Scientist: The target is a PepSY domain-containing protein from Ferroacidibacillus organovorans.

Target sequence: MQNTSRAKRTLLHMAASISAIAVLSATTALPSFAETERHVHFGREHHVTESSVQVPQESVNQAMQAARDAFNRVLAPFARITPEAAKASALKEVKGSQVQEITLHVMRQNLVYIALLTKPDARYMVIIDAGNGKILGMRQMHMKHHTKHF

Starting minibinder: QDFFLLILDALEAGNPPFRKLQEALETGDRERFREAVDELAKNVDPEDREDFEDAAFDLFELYAEISR

All structures and outcomes here are computed by a model, not measured.

In the first trial, what does Leu62Ser do?

Colleague: The design is predicted to bind about as well as before. Leu62, in the binder's fourth helix, lies against target Met125, Ile127 and the Gly137 to Arg139 stretch, whereas serine only grazes that area. The pose shifts and binder Leu5 finds target Ile114, which may compensate. The starting design remains the parent.

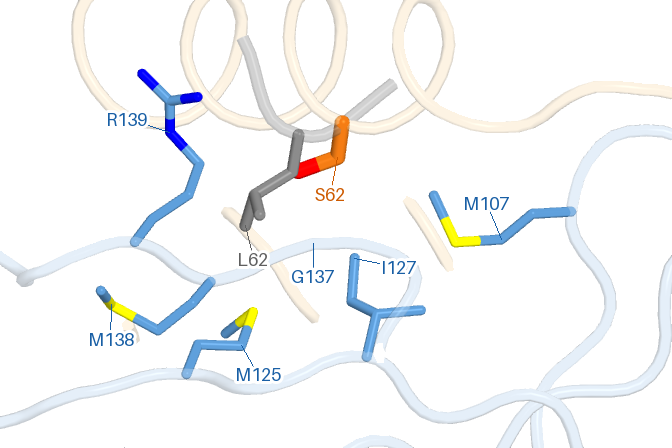
Leu62Ser near target Met125, Ile127 and Arg139, with the old side chain gray, the new one orange and target residues blue. Dashes in these pictures mark polar contacts in a single prediction; some don't hold up in repeat predictions, and the text doesn't count them.

Scientist: What about Tyr63Trp?

Colleague: It comes out ahead in the prediction and becomes the parent. Both rings rest against target Met107 and Arg108, but tryptophan offers them a broader face. As the binder shifts, its Glu50, Asp51 and Asp54 reach target His145, while its Phe3 and Leu6 leave target Leu11. The gain may owe as much to this repositioning as to the ring itself.

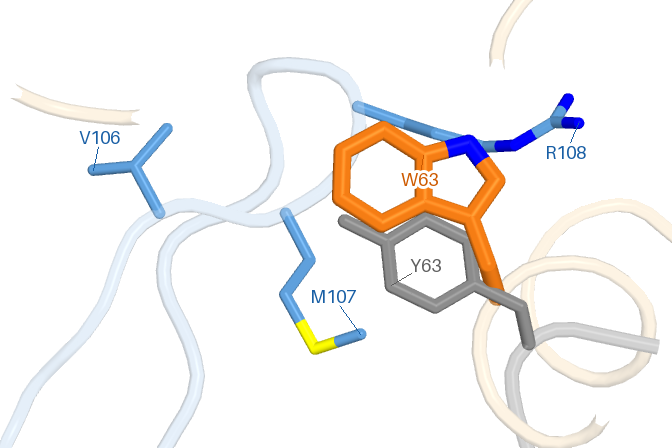
Tyr63Trp beside target Val106, Met107 and Arg108.

Scientist: And Asn15Ile/Phe18Tyr/Asn43Asp/Trp63Tyr?

Colleague: That is predicted to bind worse, so it is dropped. Binder Ile15 meets target Ser17, while the new Tyr18 and Asp43 only brush target Met14 and His13. Tyr63 keeps the tryptophan's partners, but binder Asp51 and Asp54 lose His145. Undoing the earlier edit is a plausible cause, though it is not isolated here.

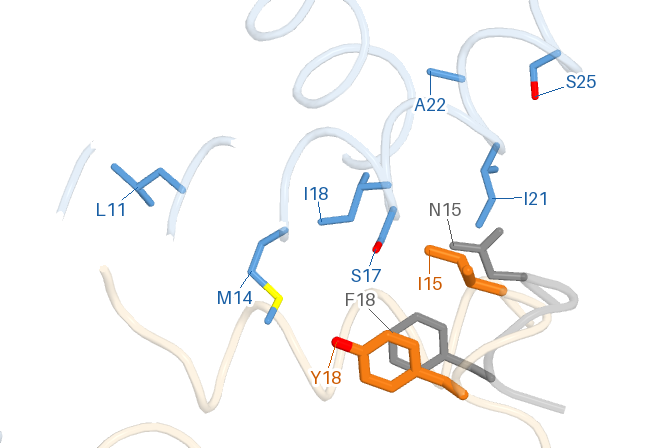
Asn15Ile/Phe18Tyr near target Met14, Ser17 and Ile21.

Scientist: How does Ala13Phe/Phe57Asp fare?

Colleague: By the model it is more likely to bind, and both edits are carried forward. Neither old residue has a steady target contact. Phe13, in the binder's first helix, now reaches target Ile18, Ala67, Arg68 and Phe71, a largely nonpolar patch suited to a ring. Asp57 puts a negative charge at the fringe of target Arg139 and His142. The new packing looks the likelier reason, but either edit could contribute.

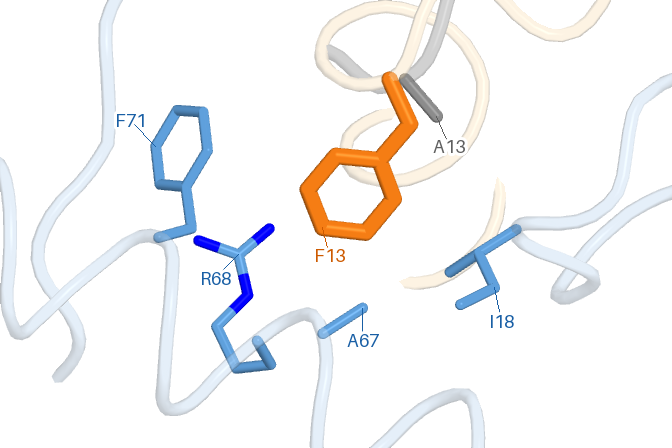
Ala13Phe with target Ile18, Ala67, Arg68 and Phe71, the old binder laid onto the new pose.

Scientist: What happens with Glu61Tyr/Ile66Asp?

Colleague: It falls behind the parent in the prediction. Tyr61 still leans on target Arg139, though without glutamate's complementary charge. Binder Ile66 nestles against target Asn110, Ile127 and Leu136, with a backbone hydrogen bond to Arg108, and aspartate retains only glancing contact. A charge probably suits that greasy spot poorly. Binder Glu65 also loses its hydrogen bond to the backbone of target Met138.

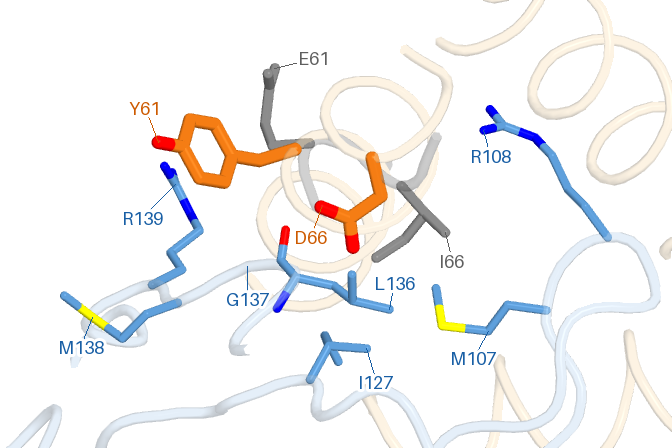
Glu61Tyr/Ile66Asp near target Arg108, Ile127, Leu136 and Arg139.

Scientist: And Asn15Tyr/Asp54Gln?

Colleague: That design is predicted to bind far worse. Tyr15, in a binder loop, trades light contact with target Met14 and Ser17 for Val23. Asp54 sits against target His142 and hydrogen bonds to His145, but glutamine holds neither, and binder Glu50 and Asp51 lose contacts with His145 too. I suspect that this release of the target's histidine-rich tail matters, though the tyrosine may share the blame.

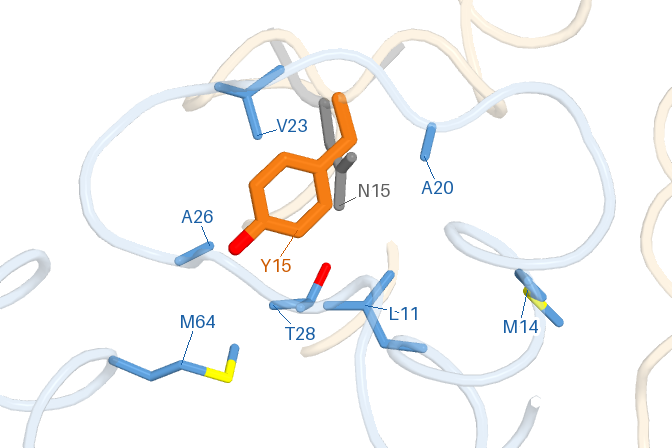
Asn15Tyr near target Met14 and Val23.

Scientist: What does Asp48Ser/Glu65Leu give?

Colleague: It comes out level in the prediction, so the parent stays. Binder position 48 has no steady target contact either way. Leu65 gives up the glutamate's hydrogen bond to the target's Met138 backbone and only skims that strand. Binder Asp57 gains a salt bridge with target Arg139, so the bond is either dispensable or offset.

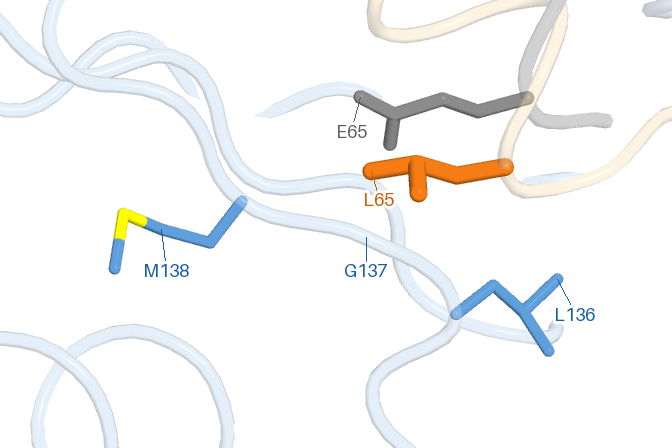
Glu65Leu beside target Leu136, Gly137 and Met138.

Scientist: Take Phe4Tyr/Asp9Ser/Asp51Gln/Leu62Ile.

Colleague: The model makes it far less likely to bind. Tyr4 keeps target Met125 and Met141, and Ile62 keeps the leucine's partners except Arg139. The polar changes look costlier. Ser9 reduces a salt bridge with target Arg68 to a hydrogen bond, and Gln51 loses the aspartate's hold on target Lys144 and His145. Binder Glu50 and Asp54 also let go of His145.

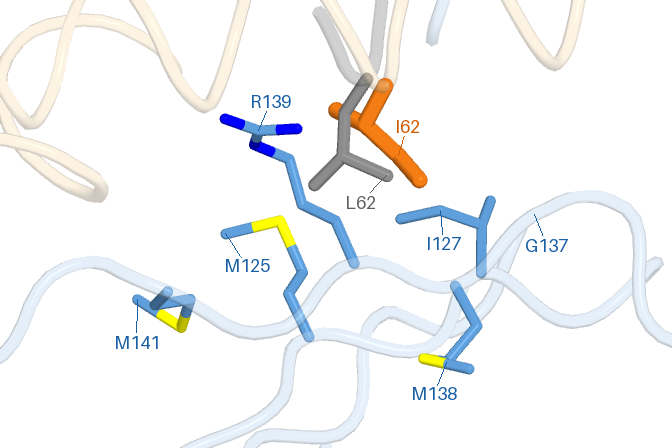
Leu62Ile near target Met125, Ile127, Met138 and Arg139.

Scientist: What about Phe3Leu/Ala10Phe/Val44Ile/Glu65Ser?

Colleague: Predicted binding is essentially unchanged, and none is kept. Phe10 reaches target Met64, where alanine had no steady contact, and Ile44 settles against target Thr10. In return, Leu3 loses target Leu11, Ser65 loses the bond to target Met138, and the binder's backbone bonds to Arg108 go. Gains and losses may simply cancel.

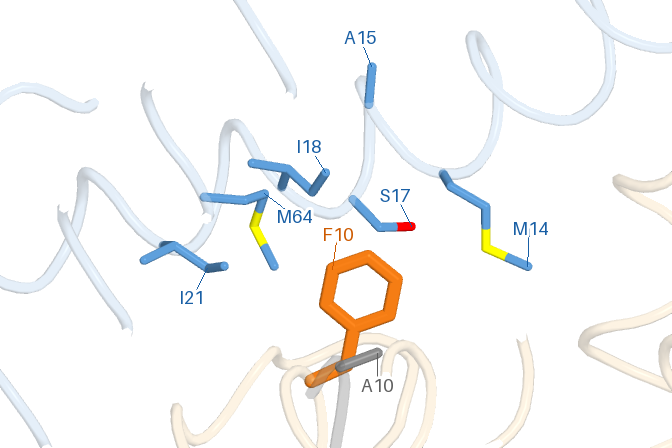
Ala10Phe near target Met14, Ile18 and Met64.

Scientist: And Ser67Asp/Arg68Asp, at the binder's C terminus?

Colleague: The prediction is a tie with the parent, which stays. The binder's Arg68 sits near the like-charged target Arg108. Replacing it removes that repulsion, and Asp67, where serine only grazed target Asn110, forms a salt bridge with Arg108. Yet binder Trp63 and Ile66 lose their backbone bonds to that arginine, perhaps erasing the benefit.

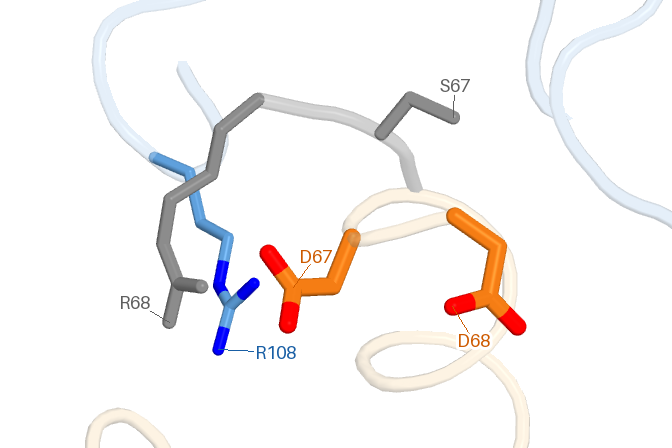
Ser67Asp/Arg68Asp beside target Arg108.

Scientist: How does Ile66Val do?

Colleague: It is about as likely to bind, by the model, and is not adopted. Valine keeps target Ile127 and Leu136, swaps Asn110 for Met107, and loses the backbone bond to Arg108, which binder Ser67 now hydrogen bonds instead. Alongside the design carrying aspartate here, this suggests that nonpolar character matters more than exact size.

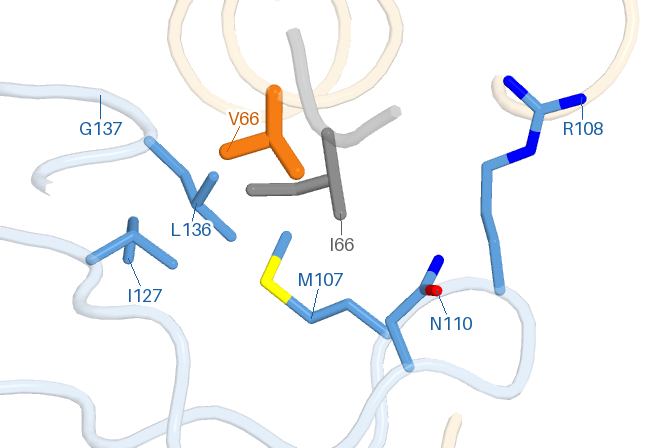
Ile66Val near target Met107, Ile127 and Leu136.

Scientist: And Leu59Val?

Colleague: That is predicted to bind worse. Leu59, in the binder's fourth helix, only brushes target Met107, and valine has no steady contact. So small a loss hardly explains the result. Valine branches close to the backbone and favors helices less than leucine, so it may weaken the binder's own structure.

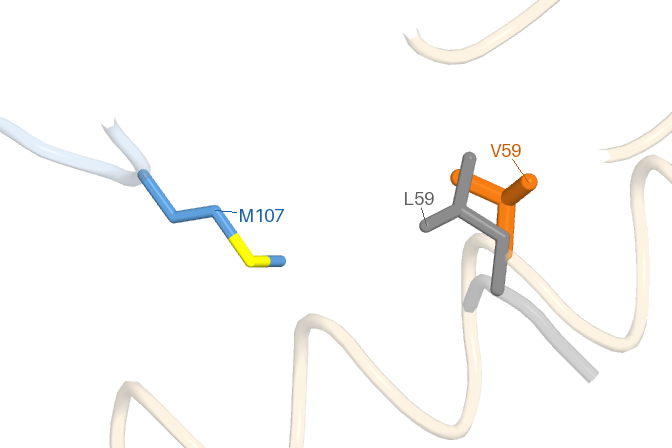
Leu59Val beside target Met107.

Scientist: What does Gln1Pro do?

Colleague: It makes no real difference to predicted binding, and the parent stands. Either residue at the binder's N terminus only grazes target Lys144. A hydrogen bond to target Arg108 passes from the binder's Ile66 backbone to its Ser67, apparently an even trade.

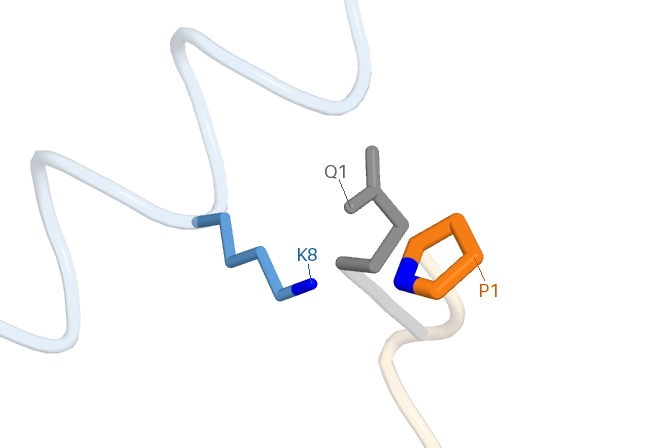
Gln1Pro with target Lys8.

Scientist: What about Glu12Gln?

Colleague: The model rates it less likely to bind. Glutamine has almost the same shape, and it still lies against target Phe71 and His105 and bonds to the Val106 backbone. It lacks the glutamate's salt bridge with target Arg68 and hydrogen bond to His105, and binder Phe13 slips off that arginine too. As a lone edit, it argues that the negative charge matters here.

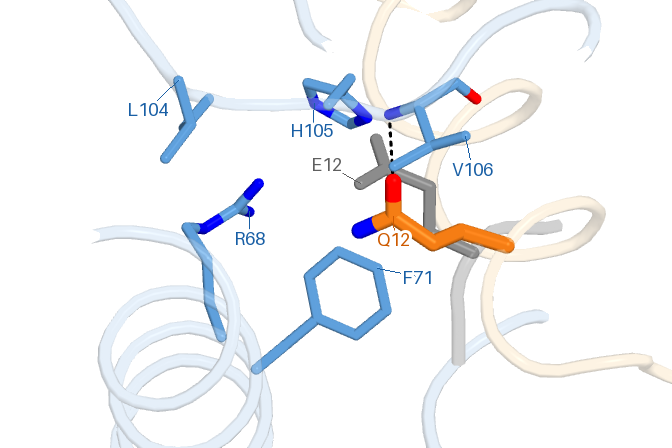
Glu12Gln among target Arg68, Phe71, His105 and Val106.

Scientist: And Asp51Leu/Leu59Tyr/Leu62Met/Glu65Phe?

Colleague: It comes out far behind in the prediction. Met62 shifts toward target Met107 and Ile114, Phe65 trades its hydrogen bond for packing along target Ile127, Gly137 and Met138, and Tyr59 still only skims target Met107. Leu51 abandons target Lys144 and His145, and binder Glu50 and Asp54 lose His145 with it. The added nonpolar contact seems unable to replace that polar network.

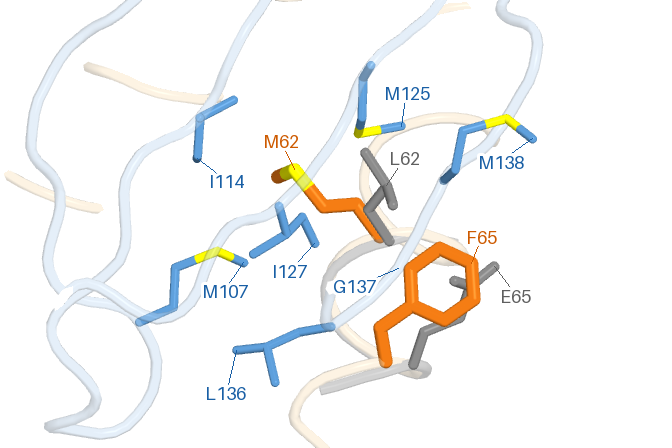
Leu62Met/Glu65Phe near target Met107, Ile114, Ile127 and Met138.

Scientist: How about Phe3Tyr/Leu5Val/Glu47Arg/Asp57His?

Colleague: It is predicted to bind worse than the parent. Tyr3 extends from target Leu11 to Ala7 and Thr10, and His57 hydrogen bonds to target Arg139. However, Val5 loses light contacts around target His105, and Arg47 brings a positive charge close to target Arg6. Binder Asp2 loses its salt bridge with target Arg123, and Asp51 again parts from His145. No single cause can be picked out.

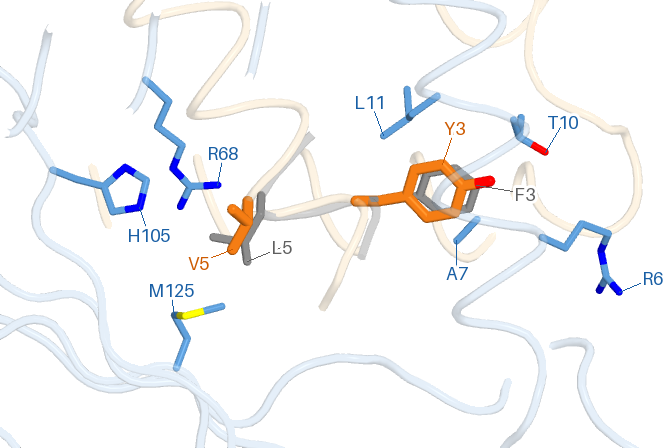
Phe3Tyr/Leu5Val near target Thr10, Leu11 and His105.

Scientist: And Gln1Pro/Asp2Asn/Glu26Asp/Ser67Pro?

Colleague: This is predicted to bind better and becomes the parent. Where serine only grazed target Asn110, Pro67 forms a backbone hydrogen bond to it and rests on Leu136, and its ring may steady the binder's end. Asn2 gives up the Arg123 salt bridge, while Pro1 and Asp26 merely brush target Leu11 and Arg108. Binder Asp57 pairs with Arg139, but it also does so in designs that gain nothing. Since Gln1Pro alone is neutral, Pro67 is an appealing explanation, though an unproven one.

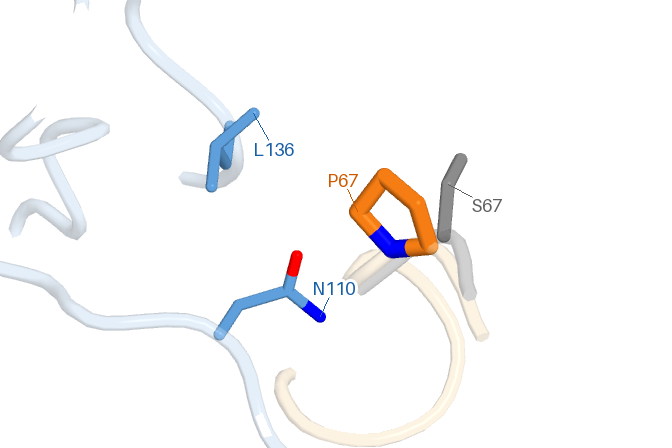
Ser67Pro beside target Asn110 and Leu136.

Scientist: Which design is best overall?

Colleague: That last one, carrying Gln1Pro/Asp2Asn/Ala13Phe/Glu26Asp/Phe57Asp/Tyr63Trp/Ser67Pro. It is predicted to bind far better than the start, and the model is confident in its interface.

Final sequence: PNFFLLILDALEFGNPPFRKLQEALDTGDRERFREAVDELAKNVDPEDREDFEDAADDLFELWAEIPR

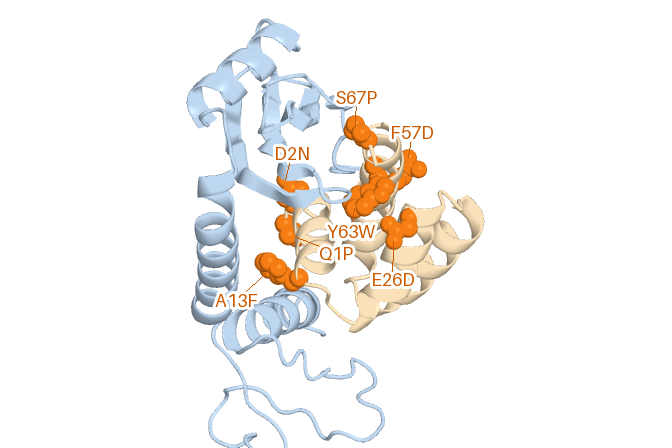
The final complex, with the target pale blue, the binder pale orange and side chains that differ from the start as orange spheres.

Scientist: So what does this target want from a binder?

Colleague: The predictions favor nonpolar packing flanked by acidic side chains. On the binder's first helix, that means Glu12 and probably Asp9 facing target Arg68, with an aromatic ring at 13 against Phe71 and another at 4 against Met125 and Met141. Near the binder's C terminus, they favor tryptophan at 63 against target Met107 and Arg108, a nonpolar residue at 66 against Ile127 and Leu136, and perhaps proline at 67. Along the fourth helix, the best design has acids at 50, 51, 54, 57, 58 and 61 facing the target from Arg139 to His145.

The predictions disfavor neutralizing binder Glu12 or shortening Leu59 to valine. With less certainty, because other edits came along, they warn against a charge at 66 and against replacing Asp51 or Asp54. Binder positions 1 and 65 seem tolerant, and even the well-packed Leu62 accepts serine in the starting design. Extra contacts alone guarantee little, and every design that loosens its hold on target His145 is predicted to bind worse.